# An antibody Fv against an IPExxxVDY family protein

The starting design was an antibody Fv of 228 residues, and it had no well-defined placement on its target, an IPExxxVDY family protein from a Cyclobacteriaceae bacterium. All structures and outcomes described here were predicted by a model, and none was measured.

Target sequence: MSKKKLEVEVGVEAAVIGVVSSLKDYKLAWKINQVFKIELILDEDLVISMANNTNVIVSNYCYQTDFLKINLIRNKGMDQTKATYLVPELPQIDFFMLITGEEFFMDVEEAVSKLKELEGVSFVQLIDISKLKSKDNFIF

Starting design: VH: QVQLVQSGAEVKKPGSSVKVSCKASGGTFSKYLISWVRQAPGQGLEWMGGILSIRGTINYAQKFQGRVTITADESTSTAYMELSSLRSEDTAVYYCARGLSPGYSFYFAYWGRGTLVTVSS VL: DIQMTQSPSTLSASVGDRVTITCRASEGSLSPVAWYQQKPGKAPKLLIYKNKILQSGVPSRFSGSRSGTEFTLTISSLQPDDFATYYCQQRSGGSVTFGGGTKVEIK

Modelled complex:
């Protein structure tokens, strides 16, 4: 099974937005596409190796241009036998929106505002990735 | 110190081409977007296109697609803009501009003095 | 393509006045705006980037803001040095669009 790690280009600005929503991955991606005028497309699942020899497997939607890459990433792992998370210190967050590239192209404050307006989204928070213990799972 | 030094004024006939140069100093040339912006007499600013050598990216404004060619020579830290099939309405000052820093490419913090191109019969 | 409609096209004001210049994008965009000042015979000068961040050396009387598709440049107390034409600038899809400009004249 081919598995893809999340990679972020070194030396390029990055922002992480946490989203709390009961929407299915594909439905949230579709709503984001309409409002942001982008084309998030389902990509290979992300496989993150954790301590104690476990893997967290999460869904990943991706949109990429020459100057911008956006990922919509599920926080909770696919393992039904135990609760696993991409970012275990933030288990209340259902999805992360990772934005990398030219900050001029994306107004992060406006992105947060538009996400808050989506039907089915209950909470949105810009996350300071420098304070995350799990920040390496975004490969920064 | 960042400086953008442009080639001198030119007088051209309709139907010909012009090639304007922009020599940049300060920082690693390939990491910065170099853009071309023109301004006809008494008119506003018009972005023509830009080049970001490190990514191999060249973008053109739709209005100039097919008439403008933007290139760069990293060894001399010089960008070029060539506009073909010149018309009288192409009479303008042509500026080169550089982004503020890597990752902030489209905030044009540094500008050349401009190159006047006059198109007349 | 996003159209940037800048208003007013010309503005007459006195020294000390509060001056407000507006750009409106034709559709919802997530791109932030930059503001430029240009004096006759000179190249434009970057004033503000990322909607509200002042470029180095720009006086604190300049400020910028955004509300939805409306972007605002404010000069809190107009000074003689502020007579110039002001342009907003936005990026869309790898392209750059300038507003039509606002000429600020002394009354």
């Amino acid at each position: 099974m081919s598995k893809k790690k999340l990679e972020v280009e070194v030396g390029v600005e990055a922002a992480v937005i946490g989203v709390v929503s009961s929407l299915k991955d594909y439905k949230l991606a579709w709503k984001i596409n309409q409002v942001f005028k982008i084309e998030l497309i389902l990509d290979e699942d992300l496989v993150i190796s954790m301590a104690n020899n476990t893997n967290v497997i999460v869904s990943n939607y991706c949109y990429q241009t020459d100057f911008l890459k956006i990922n919509l990433i599920r926080n909770k792992g696919m393992d039904q036998t135990k609760a696993t998370y991409l970012v275990p210190e933030l288990p209340q967050i259902d999805f992360f929106m990772l934005i990398t590239g030219e900050e001029f192209f994306m107004d992060v404050e406006e992105a947060v505002s538009k996400l808050k307006e989506l039907e089915g989204v209950s909470f949105v928070q810009l996350i300071d990735i420098s304070k995350l213990k799990s920040k390496d799972n975004f490969i920064f | 110190q960042v400086q953008l030094v442009q080639s001198g004024a030119e007088v051209k006939k309709p139907g010909s081409s012009v090639k304007v140069s922009c020599k940049a100093s300060g920082g690693t040339f390939s990491k910065y977007l170099i853009s071309w912006v023109r301004q006809a007499p008494g008119q506003g600013l018009e972005w023509m296109g830009g080049i970001l050598s490190i990514r191999g990216t060249i973008n053109y404004a739709q209005k100039f697609q097919g008439r403008v060619t933007i290139t760069a020579d990293e060894s001399t830290s010089t960008a070029y803009m060539e506009l073909s099939s010149l018309r009288s309405e192409d009479t303008a000052v042509y500026y080169c501009a550089r982004g503020l820093s890597p990752g902030y490419s489209f905030y044009f913090a540094y500008w050349g003095r401009g190159t006047l191109v006059t198109v007349s019969s | 393509d996003i159209q940037m409609t800048q208003s007013p096209s010309t503005l007459s004001a006195s020294v000390g006045d509060r001056v407000t210049i507006t750009c409106r994008a034709s559709e919802g965009s997530l791109s932030p705006v930059a503001w430029y000042q240009q004096k006759p015979g000179k190249a434009p000068k970057l004033l503000i980037y990322k909607n509200k961040i002042l470029q180095s050396g720009v006086p604190s009387r300049f400020s910028g803001s955004r509300s939805g598709t409306e972007f605002t440049l404010t000069i809190s107390s107009l000074q003689p040095d502020d007579f110039a034409t002001y342009y907003c600038q936005q990026r869309s899809g790898g392209s750059v669009t300038f507003g039509g400009g606002t000429k600020v004249e002394i009354k």

Binder residues are marked HC (heavy chain) or LC (light chain), and unmarked residues belong to the target. Numbering runs sequentially along each chain, without an antibody numbering scheme.

## The heavy-chain loops and CDR-L1

The first step combined HC Gly103His and HC Phe106Trp, both in CDR-H3, and predicted binding was reduced. The Fv had no settled position with or without these larger side chains, so contacts could not explain the result. The starting design was kept.

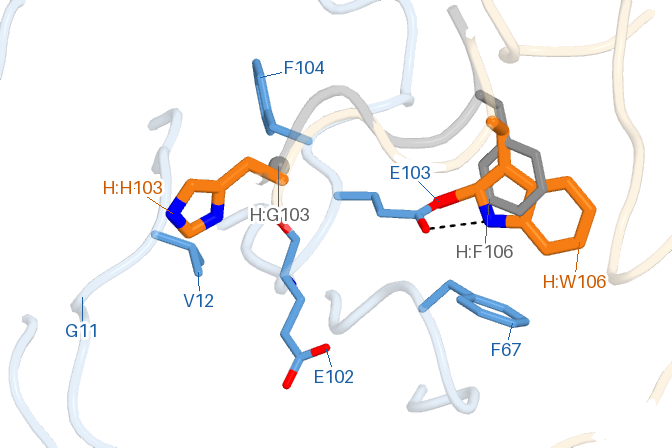
HC Gly103His and HC Phe106Trp near target Phe67, Glu102, Glu103 and Phe104, with old side chains gray, new ones orange and target residues blue. In every panel, a dashed line is a polar contact in that particular model; the text follows the consensus of the predictions, so the two can differ.

With HC Arg55Lys in CDR-H2 and LC Gly28Trp in CDR-L1, the modelled interaction got much stronger. The Fv now adopted a defined pose, in which HC Lys55 formed a salt bridge with Glu9. LC Trp28 lay against the helical residues Phe36, Glu110 and Lys114 and hydrogen-bonded to Glu110. Its broad ring plausibly supplied an anchor that glycine could not, although the mutations were not tested separately. This became the best design so far.

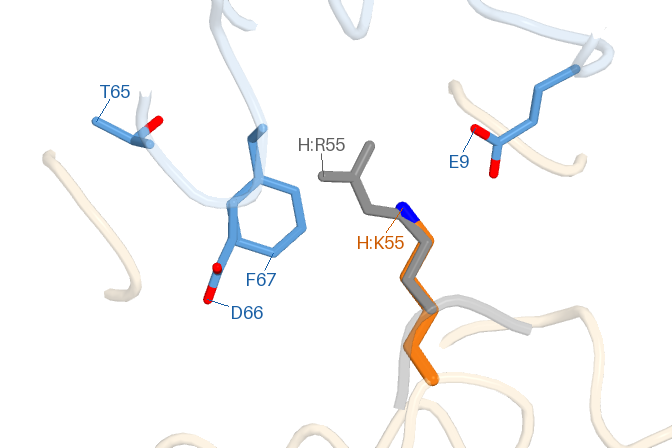
HC Arg55Lys with target Glu9, Thr65, Asp66 and Phe67.

Predicted affinity fell sharply when HC Lys31Asp in CDR-H1 was paired with the reversion LC Trp28Gly. The defined pose disappeared. HC Lys31 had made no lasting target contact, so removal of the tryptophan was the likelier cause, though the charge reversal may have contributed. Both mutations were discarded.

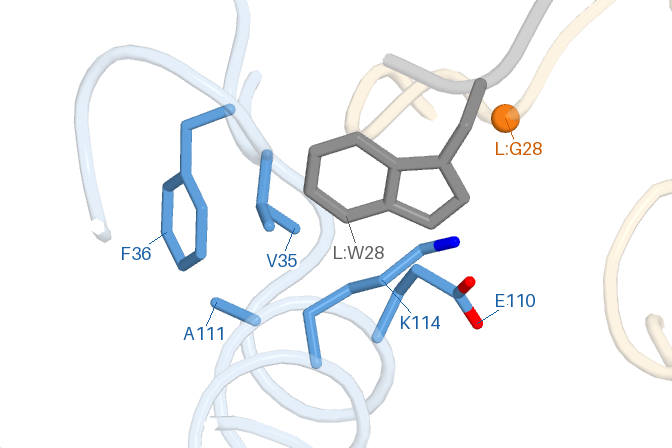
LC Trp28Gly with target Phe36, Glu110 and Lys114.

## CDR-H3 and the Glu102–Asp107 loop

HC Asn59Gly and HC Gly103Ser left predicted binding essentially unchanged. The first removed a faint contact with Phe67. HC Ser103 hydrogen-bonded to the backbones of Gly11 and Glu102, where glycine had only grazed the surface, but HC Tyr107 lost its bond to the Phe104 backbone. Gains and losses may have cancelled, and neither mutation was retained.

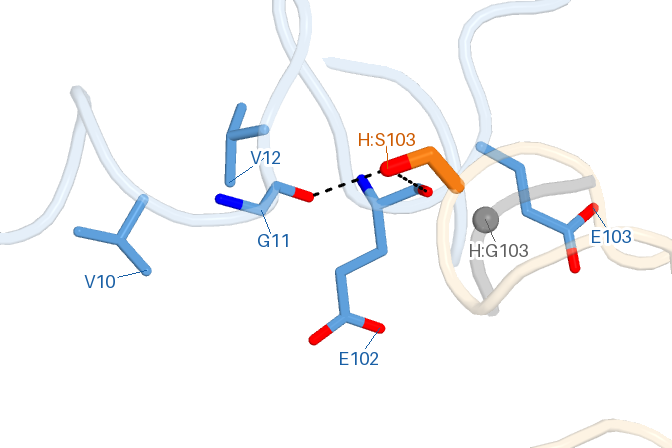
HC Gly103Ser with target Gly11, Val12 and Glu102.

The next pair, HC Ser105Lys and LC Ser31Leu, was predicted to destabilize the complex. Both replaced marginal contacts with closer ones: the lysine formed a salt bridge with Glu103, and the leucine rested on Phe105. However, HC Tyr104 stopped packing against Glu103, and HC Phe106 and HC Tyr107 against Phe104. The lost aromatic packing may have outweighed the new charge pairs, and the design was dropped.

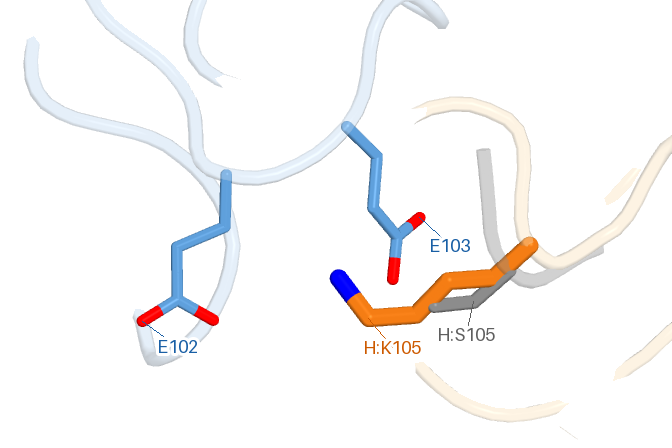
HC Ser105Lys with target Glu102 and Glu103.

Combining HC Gly103Phe with LC Ser31Leu gave a much lower predicted affinity. The phenylalanine leaned on Glu102, while the leucine merely brushed Asp107. HC Tyr104 and HC Phe106 again lost their packing, and HC Tyr107 its backbone hydrogen bond. A bulky ring in place of glycine may have displaced CDR-H3 from this target loop. The pair was rejected.

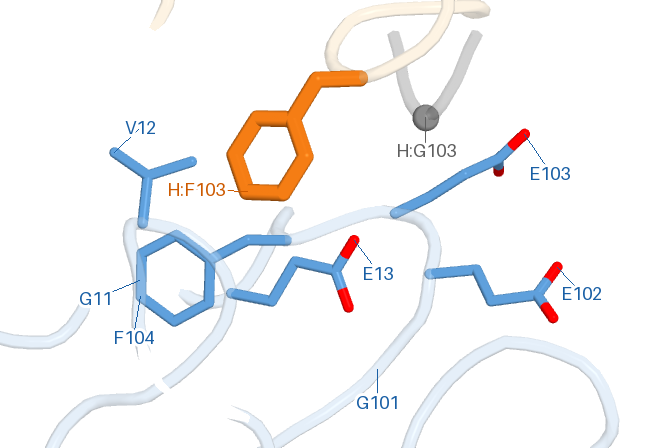
HC Gly103Phe with target Gly11, Glu102, Glu103 and Phe104.

Predicted affinity held steady with HC Tyr107Gly and LC Gly93Leu, the latter in CDR-L3. Removing the tyrosine cost both packing and a hydrogen bond at Phe104, and the leucine only skimmed Phe67 and Phe105. New contacts elsewhere may have compensated, including HC Pro102 on Val10, HC Tyr104 on Phe67 and a salt bridge from HC Lys55 to Glu102. The best design so far stayed the same.

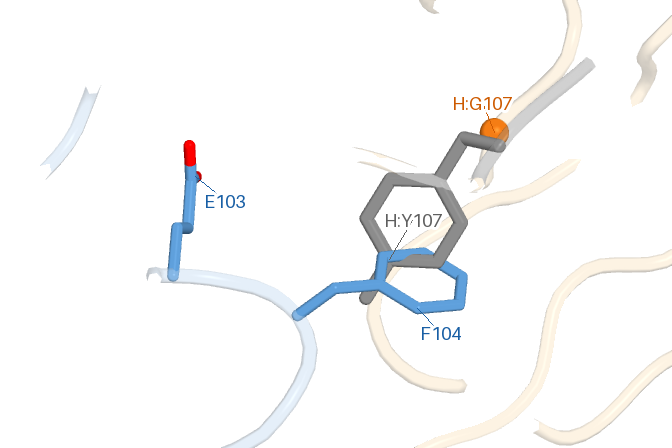
HC Tyr107Gly with target Glu103 and Phe104.

HC Tyr104Ile, together with LC Lys50Arg in CDR-L2, also made little difference to predicted binding. The isoleucine exchanged the tyrosine's hydrogen bond and packing at Glu103 for packing on Phe104. The arginine preserved the salt bridge to Glu103 and also reached Phe104, while HC Phe106 and LC Arg91 let go of that ring. Phe104 seemed simply to have changed partners, and the mutations were not kept.

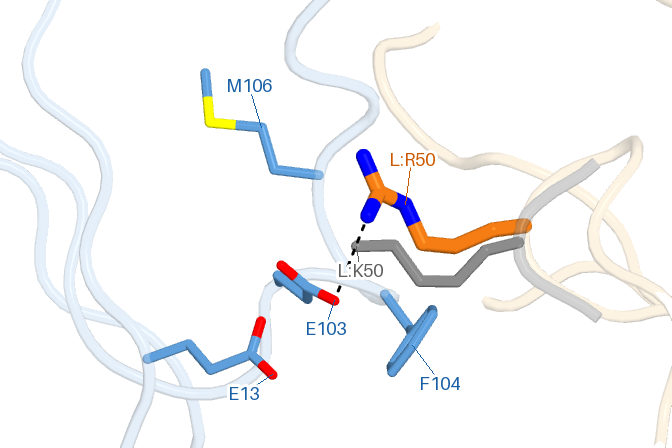
LC Lys50Arg with target Glu13, Glu103 and Phe104.

## CDR-L1 and the surface around Phe36

The modelled interaction got weaker with HC Asn59Gly and LC Leu30Phe. LC Leu30 had sat against Phe36 and Ala111, with a main-chain hydrogen bond to Asp107. Phenylalanine kept that bond and Phe36, and traded Ala111 for Leu68 and Ile70. HC Gly59 made no stable contact. Packing on Glu103 and Phe104 was partly lost, which perhaps mattered more than a new salt bridge from LC Arg91 to Glu103. The design was set aside.

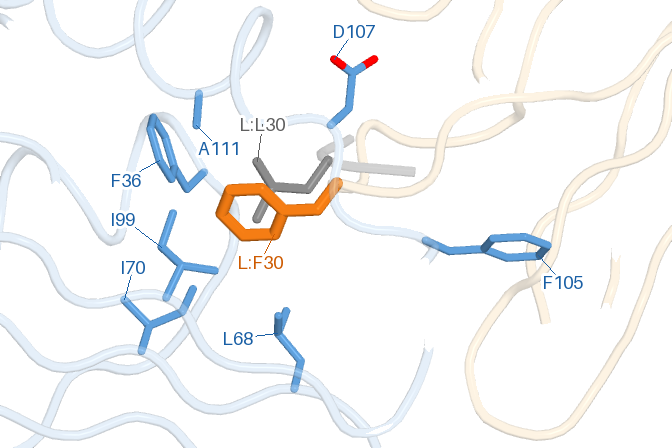
LC Leu30Phe with target Phe36, Leu68, Ile70 and Asp107.

LC Leu30Trp and LC Ser31Asp greatly reduced predicted binding and were discarded. The tryptophan kept the leucine's contacts and added Ile70, while the aspartate hardly met Phe105. HC Tyr104, HC Phe106 and LC Lys50 all lost packing on Glu103 or Phe104. The large indole may have shifted the Fv, or the added negative charge may have suited this acidic loop poorly.

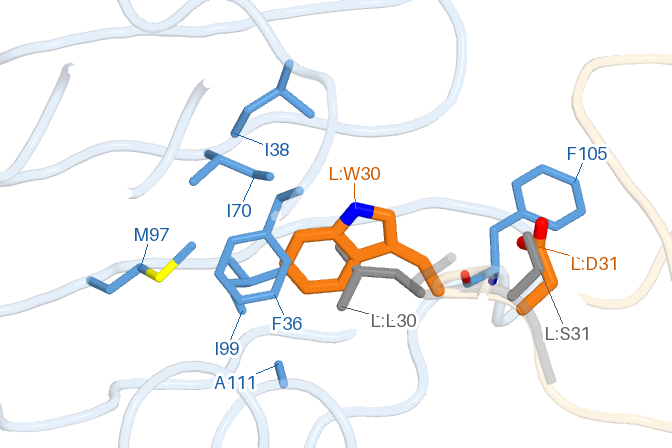
LC Leu30Trp and LC Ser31Asp with target Phe36, Ile70, Phe105 and Ala111.

For LC Trp28Asp with LC Leu30Phe, predicted affinity was lower. The aspartate formed a salt bridge with Lys114, but it gave up the tryptophan's packing and placed a negative charge beside Glu110. LC Phe30 spread across Phe36, Met106, Glu110, Ala111 and Lys114, covering much of the vacated surface. That may explain why the loss was milder than with glycine at LC position 28. Neither mutation was carried forward.

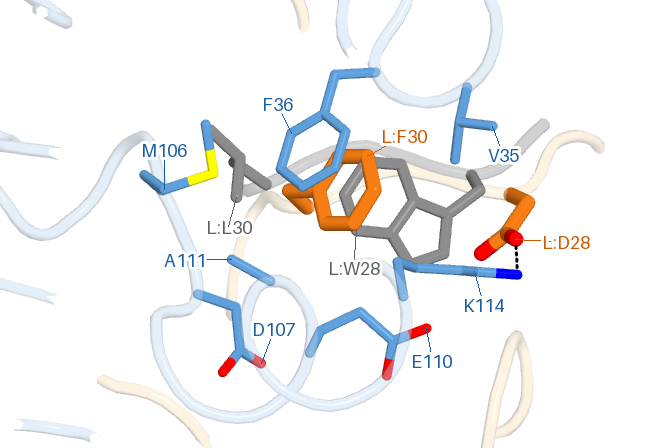
LC Trp28Asp and LC Leu30Phe with target Phe36, Met106, Glu110 and Lys114.

When LC Leu30Phe was instead paired with LC Arg91Thr in CDR-L3, predicted binding was about the same. The phenylalanine nestled among Phe36, Ile38, Leu68 and Met106. Arginine had lain along Phe67, Phe104 and Phe105, whereas the short threonine scarcely reached Phe105. A gain at one position may have offset a loss at the other, and the pair was not adopted.

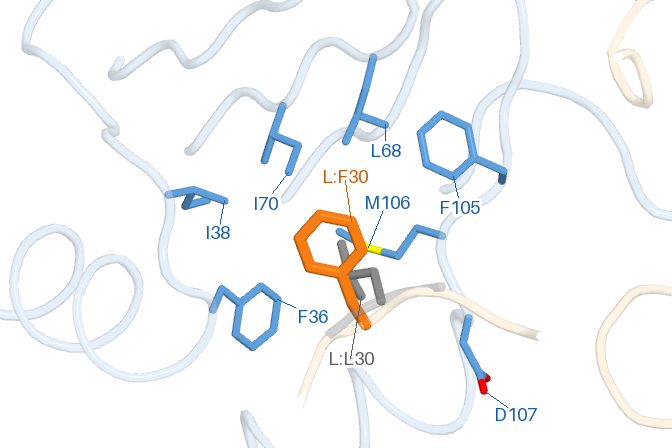
LC Leu30Phe with target Phe36, Ile38, Leu68 and Met106.

## The light-chain loops around Phe105 and Asp107

Predicted affinity fell with HC Tyr107Ile and LC Asn51Asp. The isoleucine lost the tyrosine's contacts with Phe104. In CDR-L2, LC Asn51 had hydrogen-bonded to Asp107, and aspartate turned this into an encounter between two negative charges. Since the tyrosine had been removed earlier without a net penalty, repulsion was the more likely cause. The design was dropped.

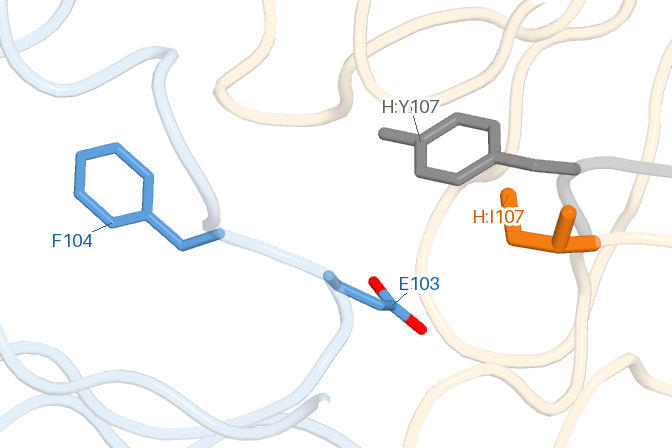
HC Tyr107Ile with target Glu103 and Phe104.

LC Leu30Tyr and LC Arg91Met were predicted to stabilize the complex. The tyrosine packed against Phe36, Leu68, Phe105 and Met106 and kept the main-chain bond to Asp107. Methionine lost Phe67 but stayed on Phe104 and Phe105, offering these rings a long, uncharged side chain. HC Phe106 also gained Phe105, and LC Trp28 reached Val35. The pair probably fitted this hydrophobic surface more closely, and it became the best design so far.

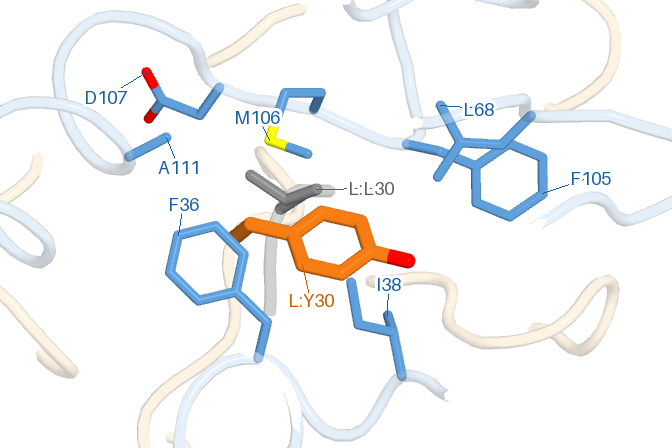
LC Leu30Tyr with target Phe36, Leu68, Phe105, Met106 and Asp107.

On that background, HC Leu100Arg and LC Ser31Tyr weakened the modelled interaction. The tyrosine settled against Phe105, which serine had only grazed, and HC position 100 had no persistent target contact as either leucine or arginine. The contacts did not account for the decline, and the pair was rejected.

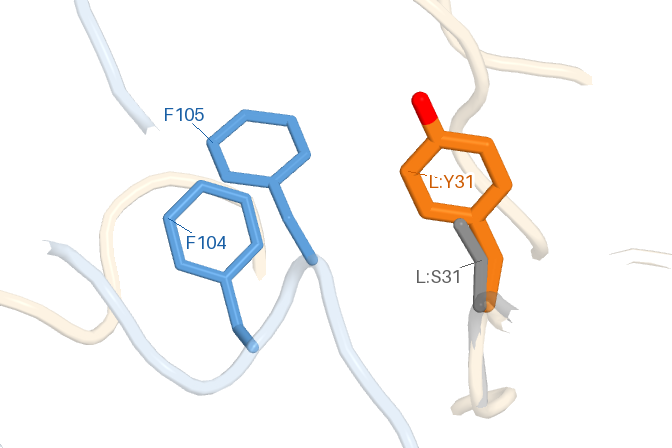
LC Ser31Tyr with target Phe104 and Phe105.

## The Thr65–Phe67 loop and its neighbours

Predicted affinity rose when LC Ser31Tyr was combined with LC Gly93Glu. The tyrosine again lay on Phe105. Where glycine had made no lasting contact, the glutamate packed against Thr65 and hydrogen-bonded both to it and to the Phe67 backbone. HC Lys55 gained a salt bridge to Glu102 and HC Gly103 a main-chain bond to Phe104, although HC Leu52 and HC Thr57 lost contacts with Phe67 and Asp66, respectively.

The contrast with the preceding step suggested that the glutamate helped, that HC Arg100 had done harm, or both. Both light-chain mutations entered the best design so far.

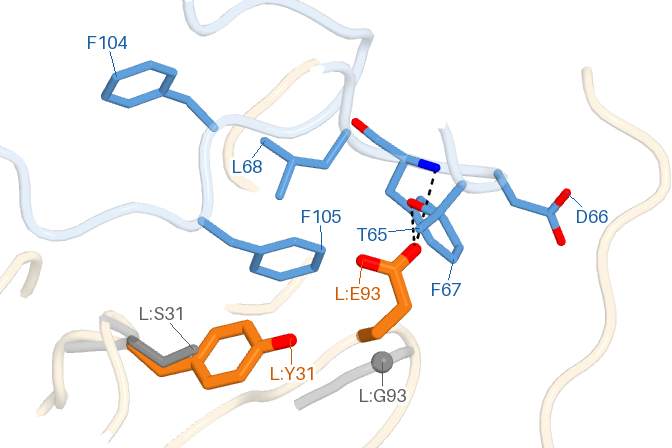
LC Gly93Glu and LC Ser31Tyr with target Thr65, Phe67 and Phe105.

HC Lys55Arg with LC Tyr30Trp was predicted to destabilize the complex severely. The arginine kept the bonds to Glu102 and the Asp66 backbone but no longer packed against Glu102. The tryptophan exchanged Ile38 and Met106 for Ile70, and LC Trp28 lost Val35. Both designs with tryptophan at LC position 30 fared far worse, suggesting that it was too large, though each carried another mutation. This pair was discarded.

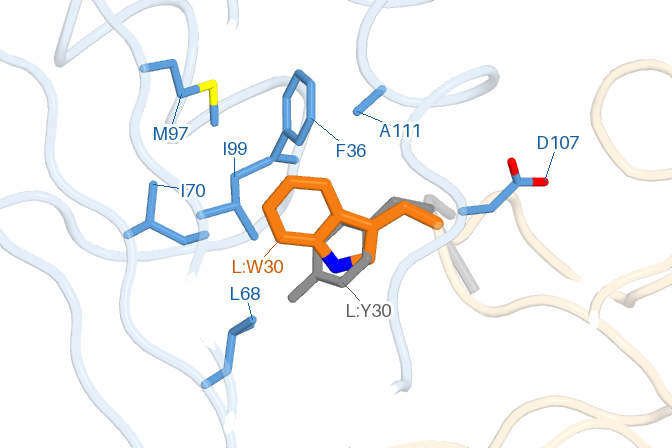
LC Tyr30Trp with target Phe36, Leu68, Ile70 and Asp107.

## The whole interface

The best design overall carried HC Arg55Lys and LC Gly28Trp, Leu30Tyr, Ser31Tyr, Arg91Met and Gly93Glu. Its predicted binding was greatly improved over the start, and its modelled interface was well defined.

Final design: VH: QVQLVQSGAEVKKPGSSVKVSCKASGGTFSKYLISWVRQAPGQGLEWMGGILSIKGTINYAQKFQGRVTITADESTSTAYMELSSLRSEDTAVYYCARGLSPGYSFYFAYWGRGTLVTVSS VL: DIQMTQSPSTLSASVGDRVTITCRASEWSYYPVAWYQQKPGKAPKLLIYKNKILQSGVPSRFSGSRSGTEFTLTISSLQPDDFATYYCQQMSEGSVTFGGGTKVEIK

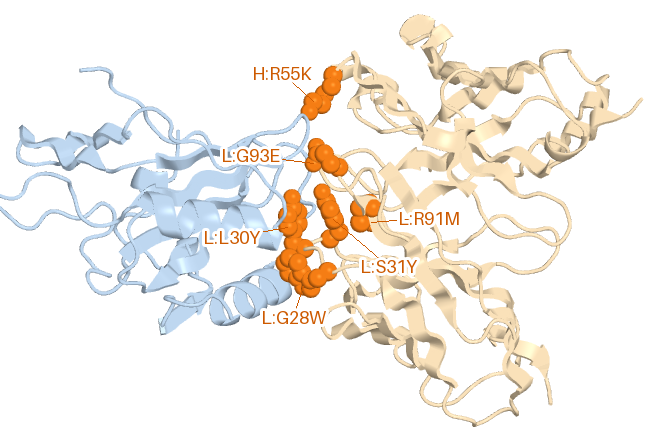
The whole final complex, with the target pale blue, the binder pale orange and side chains that differ from the start shown as orange spheres.

The predictions favored aromatic packing around the target's Phe36: tryptophan at LC position 28 over Val35, Phe36, Glu110 and Lys114, and tyrosine at LC position 30 among Phe36, Ile38, Leu68 and Met106. Phe105 formed a second hydrophobic centre, covered by LC Tyr31, LC Pro32, LC Met91 and HC Phe106.

Around these patches, the favored design matched the target's acidic residues with positive or neutral polar side chains. HC Lys55 met Glu102, HC Ser105 met Glu103, LC Lys50 met Glu13 and LC Lys52 met Glu109. LC Asn51 and the framework residue LC Arg66 bonded to Asp107. Binder glutamates fitted where they had suitable partners, with LC Glu27 at Lys37 and LC Glu93 at Thr65 and the Phe67 backbone.

The predictions disfavored designs with aspartate at LC positions 28, 31 or 51, near Glu110 and Asp107, as well as those with tryptophan at LC position 30 or a ring at HC position 103, where glycine or serine was accommodated. Since every step changed two residues, these preferences remained inferences. Overall, the predictions favored covering Phe36 and Phe105 with side chains that fitted without displacing the neighbouring loops.